Mutating a nanobody against an anti-sigma factor antagonist

The target was an anti-sigma factor antagonist from Bacillota, with this sequence: MPLTVKKQGEKLVASIRGDIDHHSALALRNAIDEAISRFRSKTLVLDFSEVTFMDSSGVGLVLGRYRNICAYGGELELRGLSLRHMKIMKLSGIEKIAKIKGGEENVKAAK

The site considered here comprised its N-terminal strand, nearby loop residues and a neighboring helix. The binder began as a 125-residue nanobody: QVQLQESGGGLVQAGGSLRLSCAASGRTFSDLYMGWFRQAPGKEREFVATITPRSGTTYYTDSVKGRFTISRDNAKNTVYLQMNSLKPDDTAVYYCAAAGDTVSLTSDADKYDYWGQGTQVTVSS

Backbone model:
């Protein structure tokens, strides 16, 4: 179950499950982009809470969706990143283009 | 409201092929996310394949990759499942399913709003 996309008010929430890698990235990109073009919600939320593995394809997924939603003035939000995945996103500069939620709270809860 | 009707099931020998069809009516077919599920006796319904309404992006469960192909014909309001290299483990009732508000690439049956009655596929060894 790699992806569910659901409209929740003014947000479009894409919940990703399992691995984000070279093999899965194309299907994820296409399905999210189809939902973006259909609903054109103000905010795209990428929810990583059920992601088990992520390589550099995950950064590309985020950057590509940012470019697509910027075309109509949309905003990007990331949720549910693990500490490891948060580090990857921060090292890649993703904080400059997307609002990142939940990471700091999840760290404190884990301690 | 969407009504779905499957056809094309039957008995086939292992290694053989079948093509299932699912005719849709009621809502604009080009807006529907279509999928195939199956249920073997005594087992829970399992995801087989899904296809998105416009780009035609597909996703398959691992056990059918390379053997099954989902496709759609929006002019005929029909989704298909071409099943090749059939195995006895493929024996099941096959269900067509549709969703309008959710994009799902996988087996979460709770995301599909409409269901057909099913068609039996039996693969003999």
């Amino acid at each position: 179950m790699p992806l569910t996309v659901k409209k929740q008010g003014e947000k479009l929430v894409a919940s990703i499950r399992g691995d984000i890698d070279h093999h899965s990235a194309l299907a994820l990109r296409n399905a999210i982009d189809e939902a973006i073009s259909r609903f054109r919600s103000k905010t795209l939320v990428l929810d990583f809470s059920e992601v088990t593995f992520m390589d550099s394809s995950g950064v590309g997924l985020v950057l590509g969706r940012y470019r697509n939603i910027c075309a109509y003035g949309g905003e990007l939000e990331l949720r549910g990143l693990s500490l490891r995945h948060m580090k990857i996103m921060k090292l890649s500069g993703i904080e400059k283009i997307a609002k990142i939620k939940g990471g700091e709270e999840n760290v404190k809860a884990a301690k | 409201q969407v009504q779905l009707q499957e056809s094309g099931g039957g008995l086939v020998q292992a290694g053989g092929s079948l093509r299932l069809s699912c005719a849709a009516s009621g809502r604009t077919f080009s807006d529907l996310y279509m999928g195939w599920f199956r249920q073997a006796p005594g087992k829970e319904r399992e995801f087989v394949a899904t296809i998105t309404p416009r780009s035609g992006t597909t996703y398959y469960t691992d056990s059918v990759k390379g053997r099954f192909t989902i496709s759609r014909d929006n002019a005929k309001n029909t989704v298909y499942l071409q099943m090749n290299s059939l195995k006895p483990d493929d024996t099941a009732v096959y269900y067509c399913a549709a969703a309008g508000d959710t994009v799902s690439l996988t087996s979460d049956a709770d995301k599909y709003d409409y269901w057909g009655q099913g068609t039996q596929v039996t693969v003999s060894s």

All structures and effects described here were computational predictions, untested by experiment. Numbering runs sequentially along each chain and follows no antibody scheme. Residues belong to the nanobody unless assigned to the target.

The first variant, T102V, replaced a hydroxyl with a methyl group in CDR3, the third binding loop. The starting design could not be placed reliably on the target, so T102 had no assignable partners. The mutation was predicted to be a wash. Placement remained uncertain, and the starting design stayed the current lead.

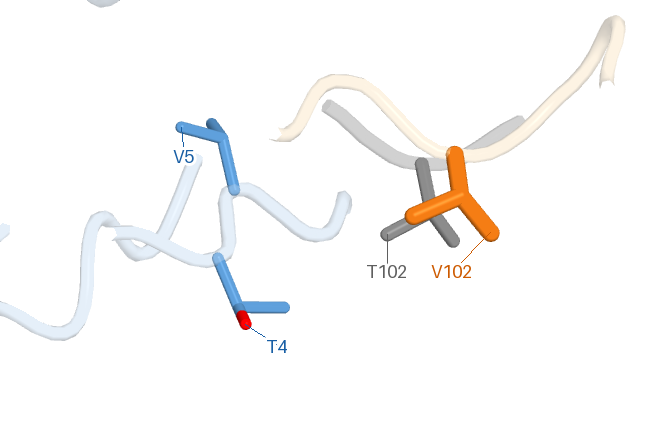
T102V beside target T4 and V5, with the old side chain gray, the new one orange and target residues blue. Dashes in these pictures mark polar contacts in a single prediction; only those that persist from model to model count as bonds in the text.

Next came P53S in CDR2 and S104D in CDR3, again at positions without known contacts. The model classed the pair as affinity-reducing. No dependable binding geometry emerged to explain why, and both were dropped.

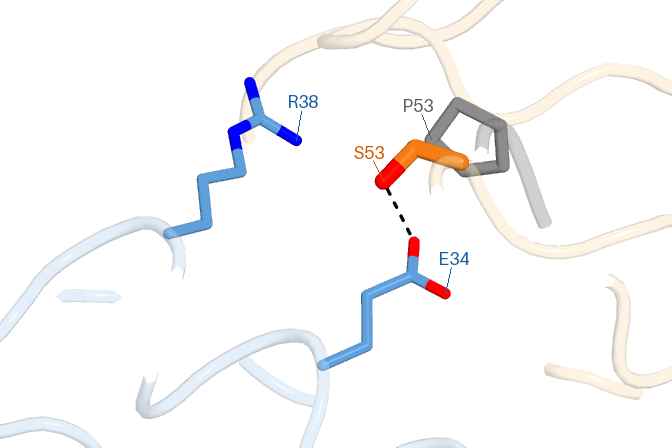
P53S near target E34 and R38.

T102V then returned alongside S107P, at another CDR3 position whose partners were unknown. Predicted binding moved upward, and this variant became the current lead. The nanobody now had a defined position, with P107 resting against target P2 and V102 grazing target T4, V5 and K6. Since T102V alone had changed little, the proline seemed to matter, alone or with the valine, perhaps by stiffening the loop and offering a small nonpolar surface.

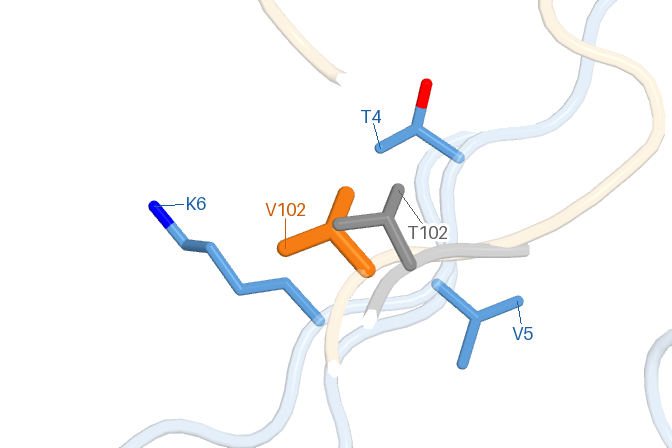
T102V beside target T4, V5 and K6.

R54S and S55E altered two CDR2 residues whose backbones hydrogen-bonded to E34 on the target helix. R54 also packed against that glutamate, and the S55 hydroxyl bonded to it. With both mutations, the modelled complex was weaker. Its geometry became uncertain, plausibly because a negative charge had replaced a hydrogen-bond donor beside an acidic residue while a positive charge was removed.

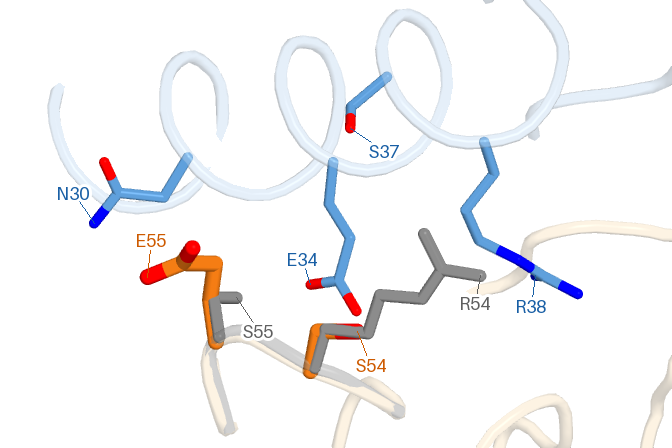
R54S and S55E near target N30, E34, S37 and R38.

In CDR3, T106V and P107W replaced a threonine that brushed target L3 and T4 and the proline lying against target P2. The change hurt predicted binding badly, leaving no reliable placement. Tryptophan may have been too bulky or lacked proline's restraint on the backbone, although its effect was not separated from the valine's.

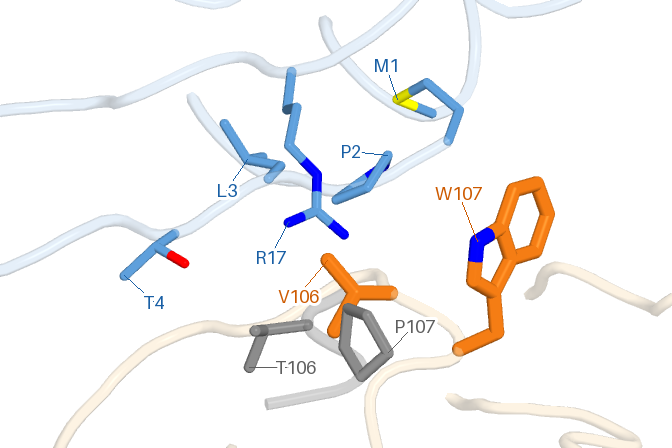
T106V and P107W near target M1, P2, L3, T4 and R17.

Y33R in CDR1 was paired with T57N in CDR2. Y33 had lightly touched target E34 and R38, while T57 sat against target A27. The prediction was a large loss of binding. The new contacts could not be established, but arginine might have repelled target R38, and asparagine lacked threonine's methyl group for packing.

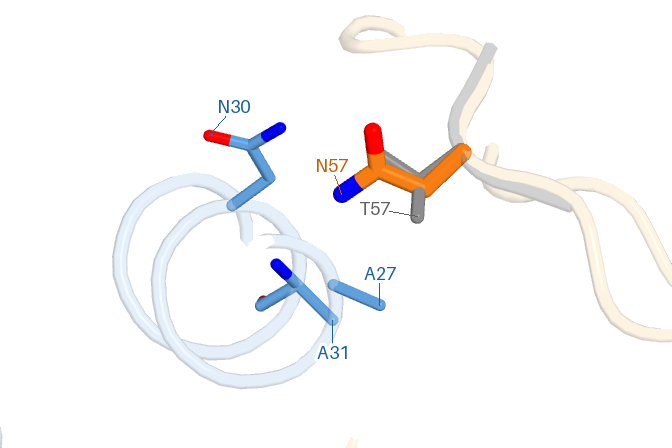
T57N laid onto the earlier design's pose, near target A27, N30 and A31.

D108K reversed the charge of a CDR3 residue that formed a salt bridge with target R17. It was predicted to be a major setback. The nanobody no longer docked convincingly, probably because an attraction had turned into repulsion between two positive side chains.

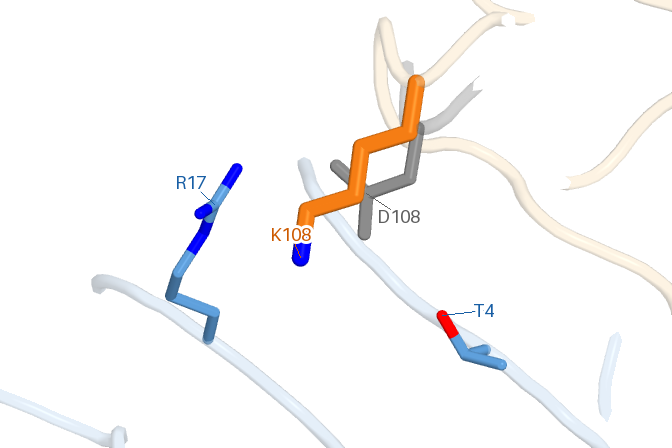
D108K near target T4 and R17.

S55D and T106S changed the serine bonded to target E34 and the threonine skimming target L3 and T4. The computed classification was affinity-reducing, and no trustworthy arrangement remained. As with S55E, an acid beside the target glutamate was a plausible cause, though neither mutation was tried alone.

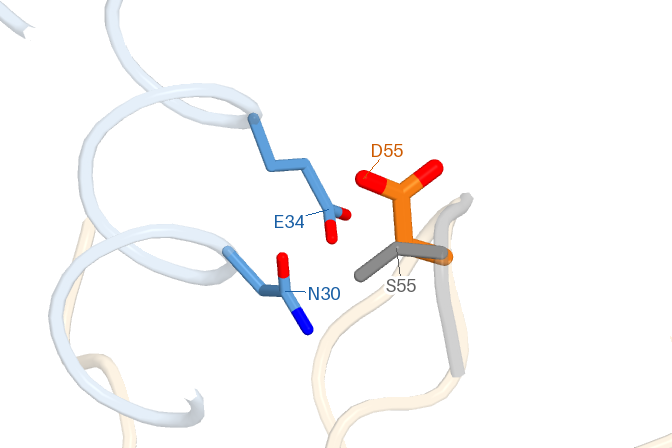
S55D near target N30 and E34.

Y33L and V103A replaced the tyrosine at the edge of target E34 and R38 and a CDR3 valine that both packed against target V5 and paired with its backbone. Per the model, binding fell steeply, and the complex lost its defined geometry. Alanine can make the same backbone bond, so its smaller surface and weaker preference for strands were likelier problems. Y33L may also have contributed.

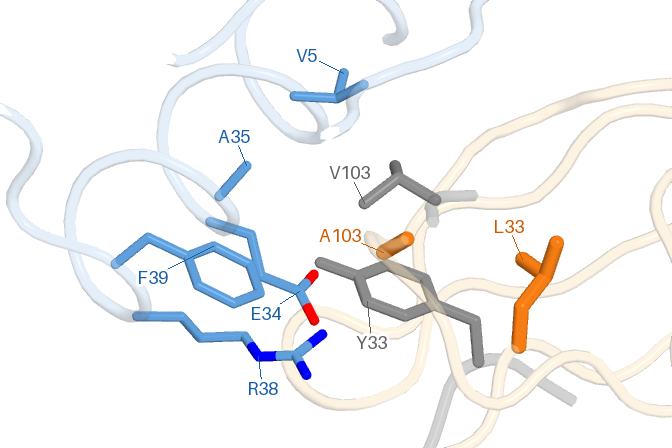
V103A and Y33L near target V5, E34, A35, R38 and F39.

Y33T revisited that lightly engaged tyrosine, together with A109L at a CDR3 position with no persistent target contact. With these introduced, the predicted complex was far tighter, and the variant became the current lead. Neither new residue steadily touched the target. Instead, V103 gained packing against target A31 and E34, and S104 against target T4, while G100 lost a backbone hydrogen bond to target R38 and L105 left target A31. The benefit thus appeared indirect, perhaps a reseating of CDR3, and could not be assigned to either mutation.

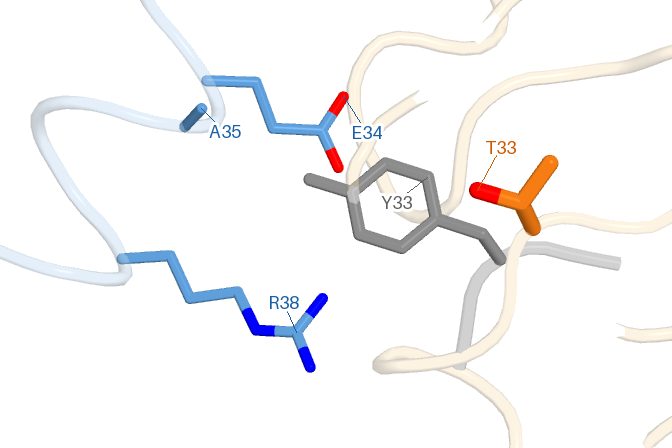
Y33T near target E34, A35 and R38.

S55F and S104Y put aromatic rings in place of serines, one hydrogen-bonded to target E34 and the other lying against target T4. The change hurt modelled binding. F55 packed against target D33 and E34 and kept its backbone bond, but lost the side-chain bond. Y104 paired with the backbone of target L3 and touched target L3 and A31. Elsewhere, D31, P53 and Y59 lost contacts, and R54 approached the like-charged target R38. The added packing apparently did not repay these disturbances.

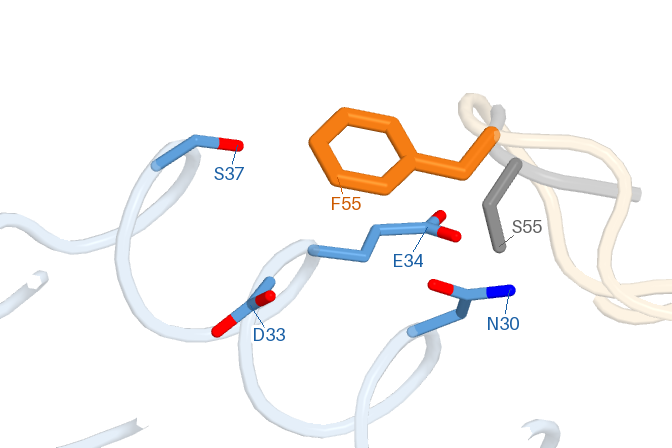
S55F near target N30, D33, E34 and S37.

G100V added a side chain to a CDR3 glycine that now had no lasting contact with the target. The prediction was enhanced binding, and the mutation joined the current lead. V100 made no steady contact either, so contacts did not explain the gain. Replacing flexible glycine with a branched residue may have helped hold the loop in its bound shape.

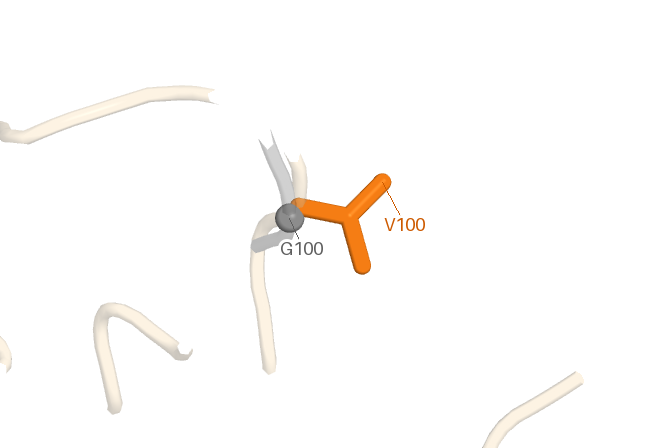
G100V, with no target residue close enough to be drawn.

D31E lengthened a CDR1 residue that lay against target R38 and hydrogen-bonded to it through the backbone. It was expected to make little difference to binding and was not kept. E31 preserved both interactions, suggesting that either acid suited this position.

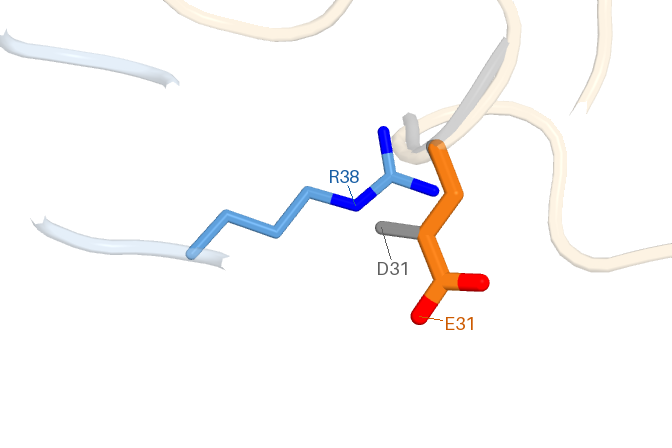
D31E beside target R38.

Y59V removed a CDR2 ring that covered target M1 and P2, while T106I enlarged the residue grazing target L3 and T4. The model rated the pair strongly affinity-reducing. I106 packed against target P2, L3 and T4, but V59 made no lasting contact. L105 gained packing, while V103 parted from target E34 and S104 from target T4. Either the missing ring or a displaced CDR3 could have accounted for the loss.

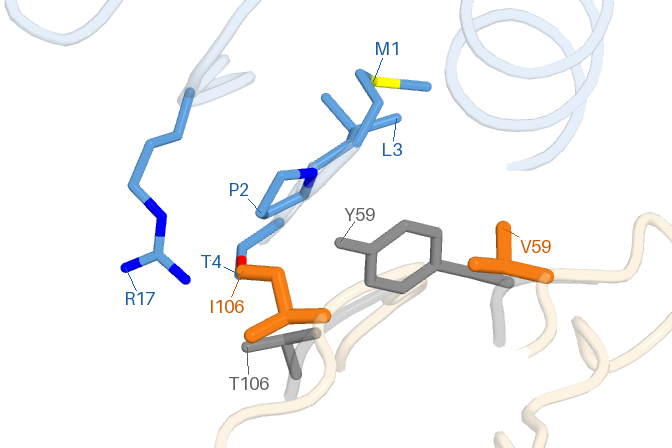
T106I and Y59V near target M1, P2, L3, T4 and R17.

R54N and V103N replaced the arginine lying against target E34 and the valine nestled among target A31, E34 and A35. Computed binding dropped sharply. Both positions kept their backbone hydrogen bonds, but N54 lost its packing, as did D31, P53 and S104. N103 still touched target E34 and A35 and added a bond to the backbone of target A31. That bond may not have covered the cost of burying a polar amide in a largely nonpolar spot.

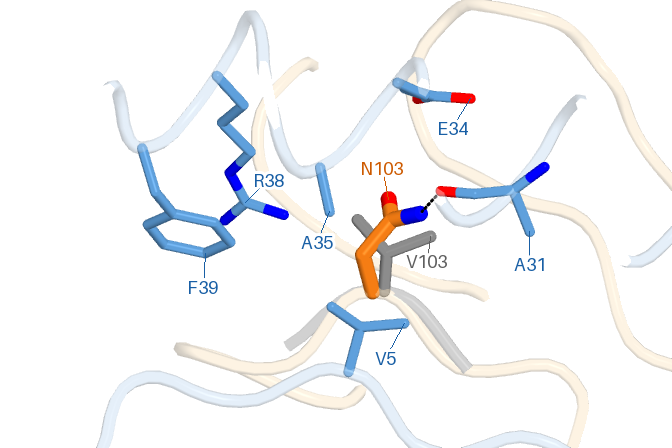
V103N among target V5, A31, E34, A35, R38 and F39.

V102D put an acid in place of the valine resting on target K6. With it, the modelled complex was much weaker. D102 still touched that lysine and gained a backbone hydrogen bond to target R38, but formed no salt bridge. T57, Y59 and L105 gained contacts, while S104 left target T4. Partly stripping water from a carboxylate without pairing its charge was a possible penalty.

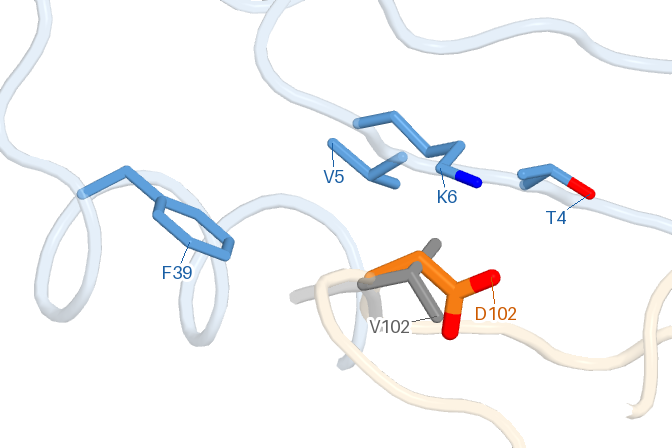
V102D near target T4, V5, K6 and F39.

R54K exchanged one positive residue for another where arginine packed against target E34 and bonded to it through the backbone. The change was about neutral for predicted binding and was not adopted. K54 retained both contacts, suggesting that a long, positive side chain was sufficient.

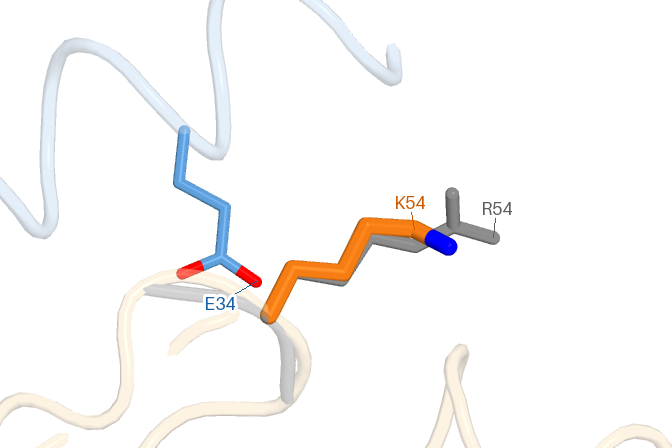
R54K beside target E34.

The best design carried Y33T, G100V, T102V, S107P and A109L. It had a confidently modelled interface and was predicted to bind far better than the starting nanobody. Its sequence was: QVQLQESGGGLVQAGGSLRLSCAASGRTFSDLTMGWFRQAPGKEREFVATITPRSGTTYYTDSVKGRFTISRDNAKNTVYLQMNSLKPDDTAVYYCAAAVDVVSLTPDLDKYDYWGQGTQVTVSS

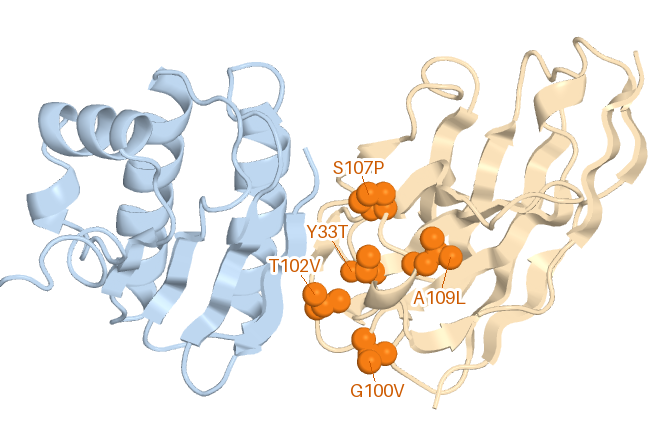
The final complex, with the target pale blue, the nanobody pale orange and side chains that differ from the start as orange spheres.

Overall, the predictions favored a CDR3 running along the target's N-terminal strand, with the backbones of V103 and L105 bonded to target V5 and L3 and with S104 against target T4. They favored compact nonpolar side chains at 102 and 103, proline at 107 against target P2, and an acid at 108 facing target R17. On the helix, target E34 was held by T52, P53, R54 and S55, with arginine or lysine suiting 54 and a small hydrogen-bond donor suiting 55. An acid at 31 against target R38, T57 against target A27 and the Y59 ring over target M1 and P2 completed the interface.

Away from direct contact, the predictions favored V100 and the pairing of T33 with L109. They disfavored aspartate at 102 and lysine at 108. Less certainly, because these came in pairs of mutations, they also argued against acids or a bulky ring at 55, alanine or asparagine at 103, tryptophan at 107 and loss of the ring at 59.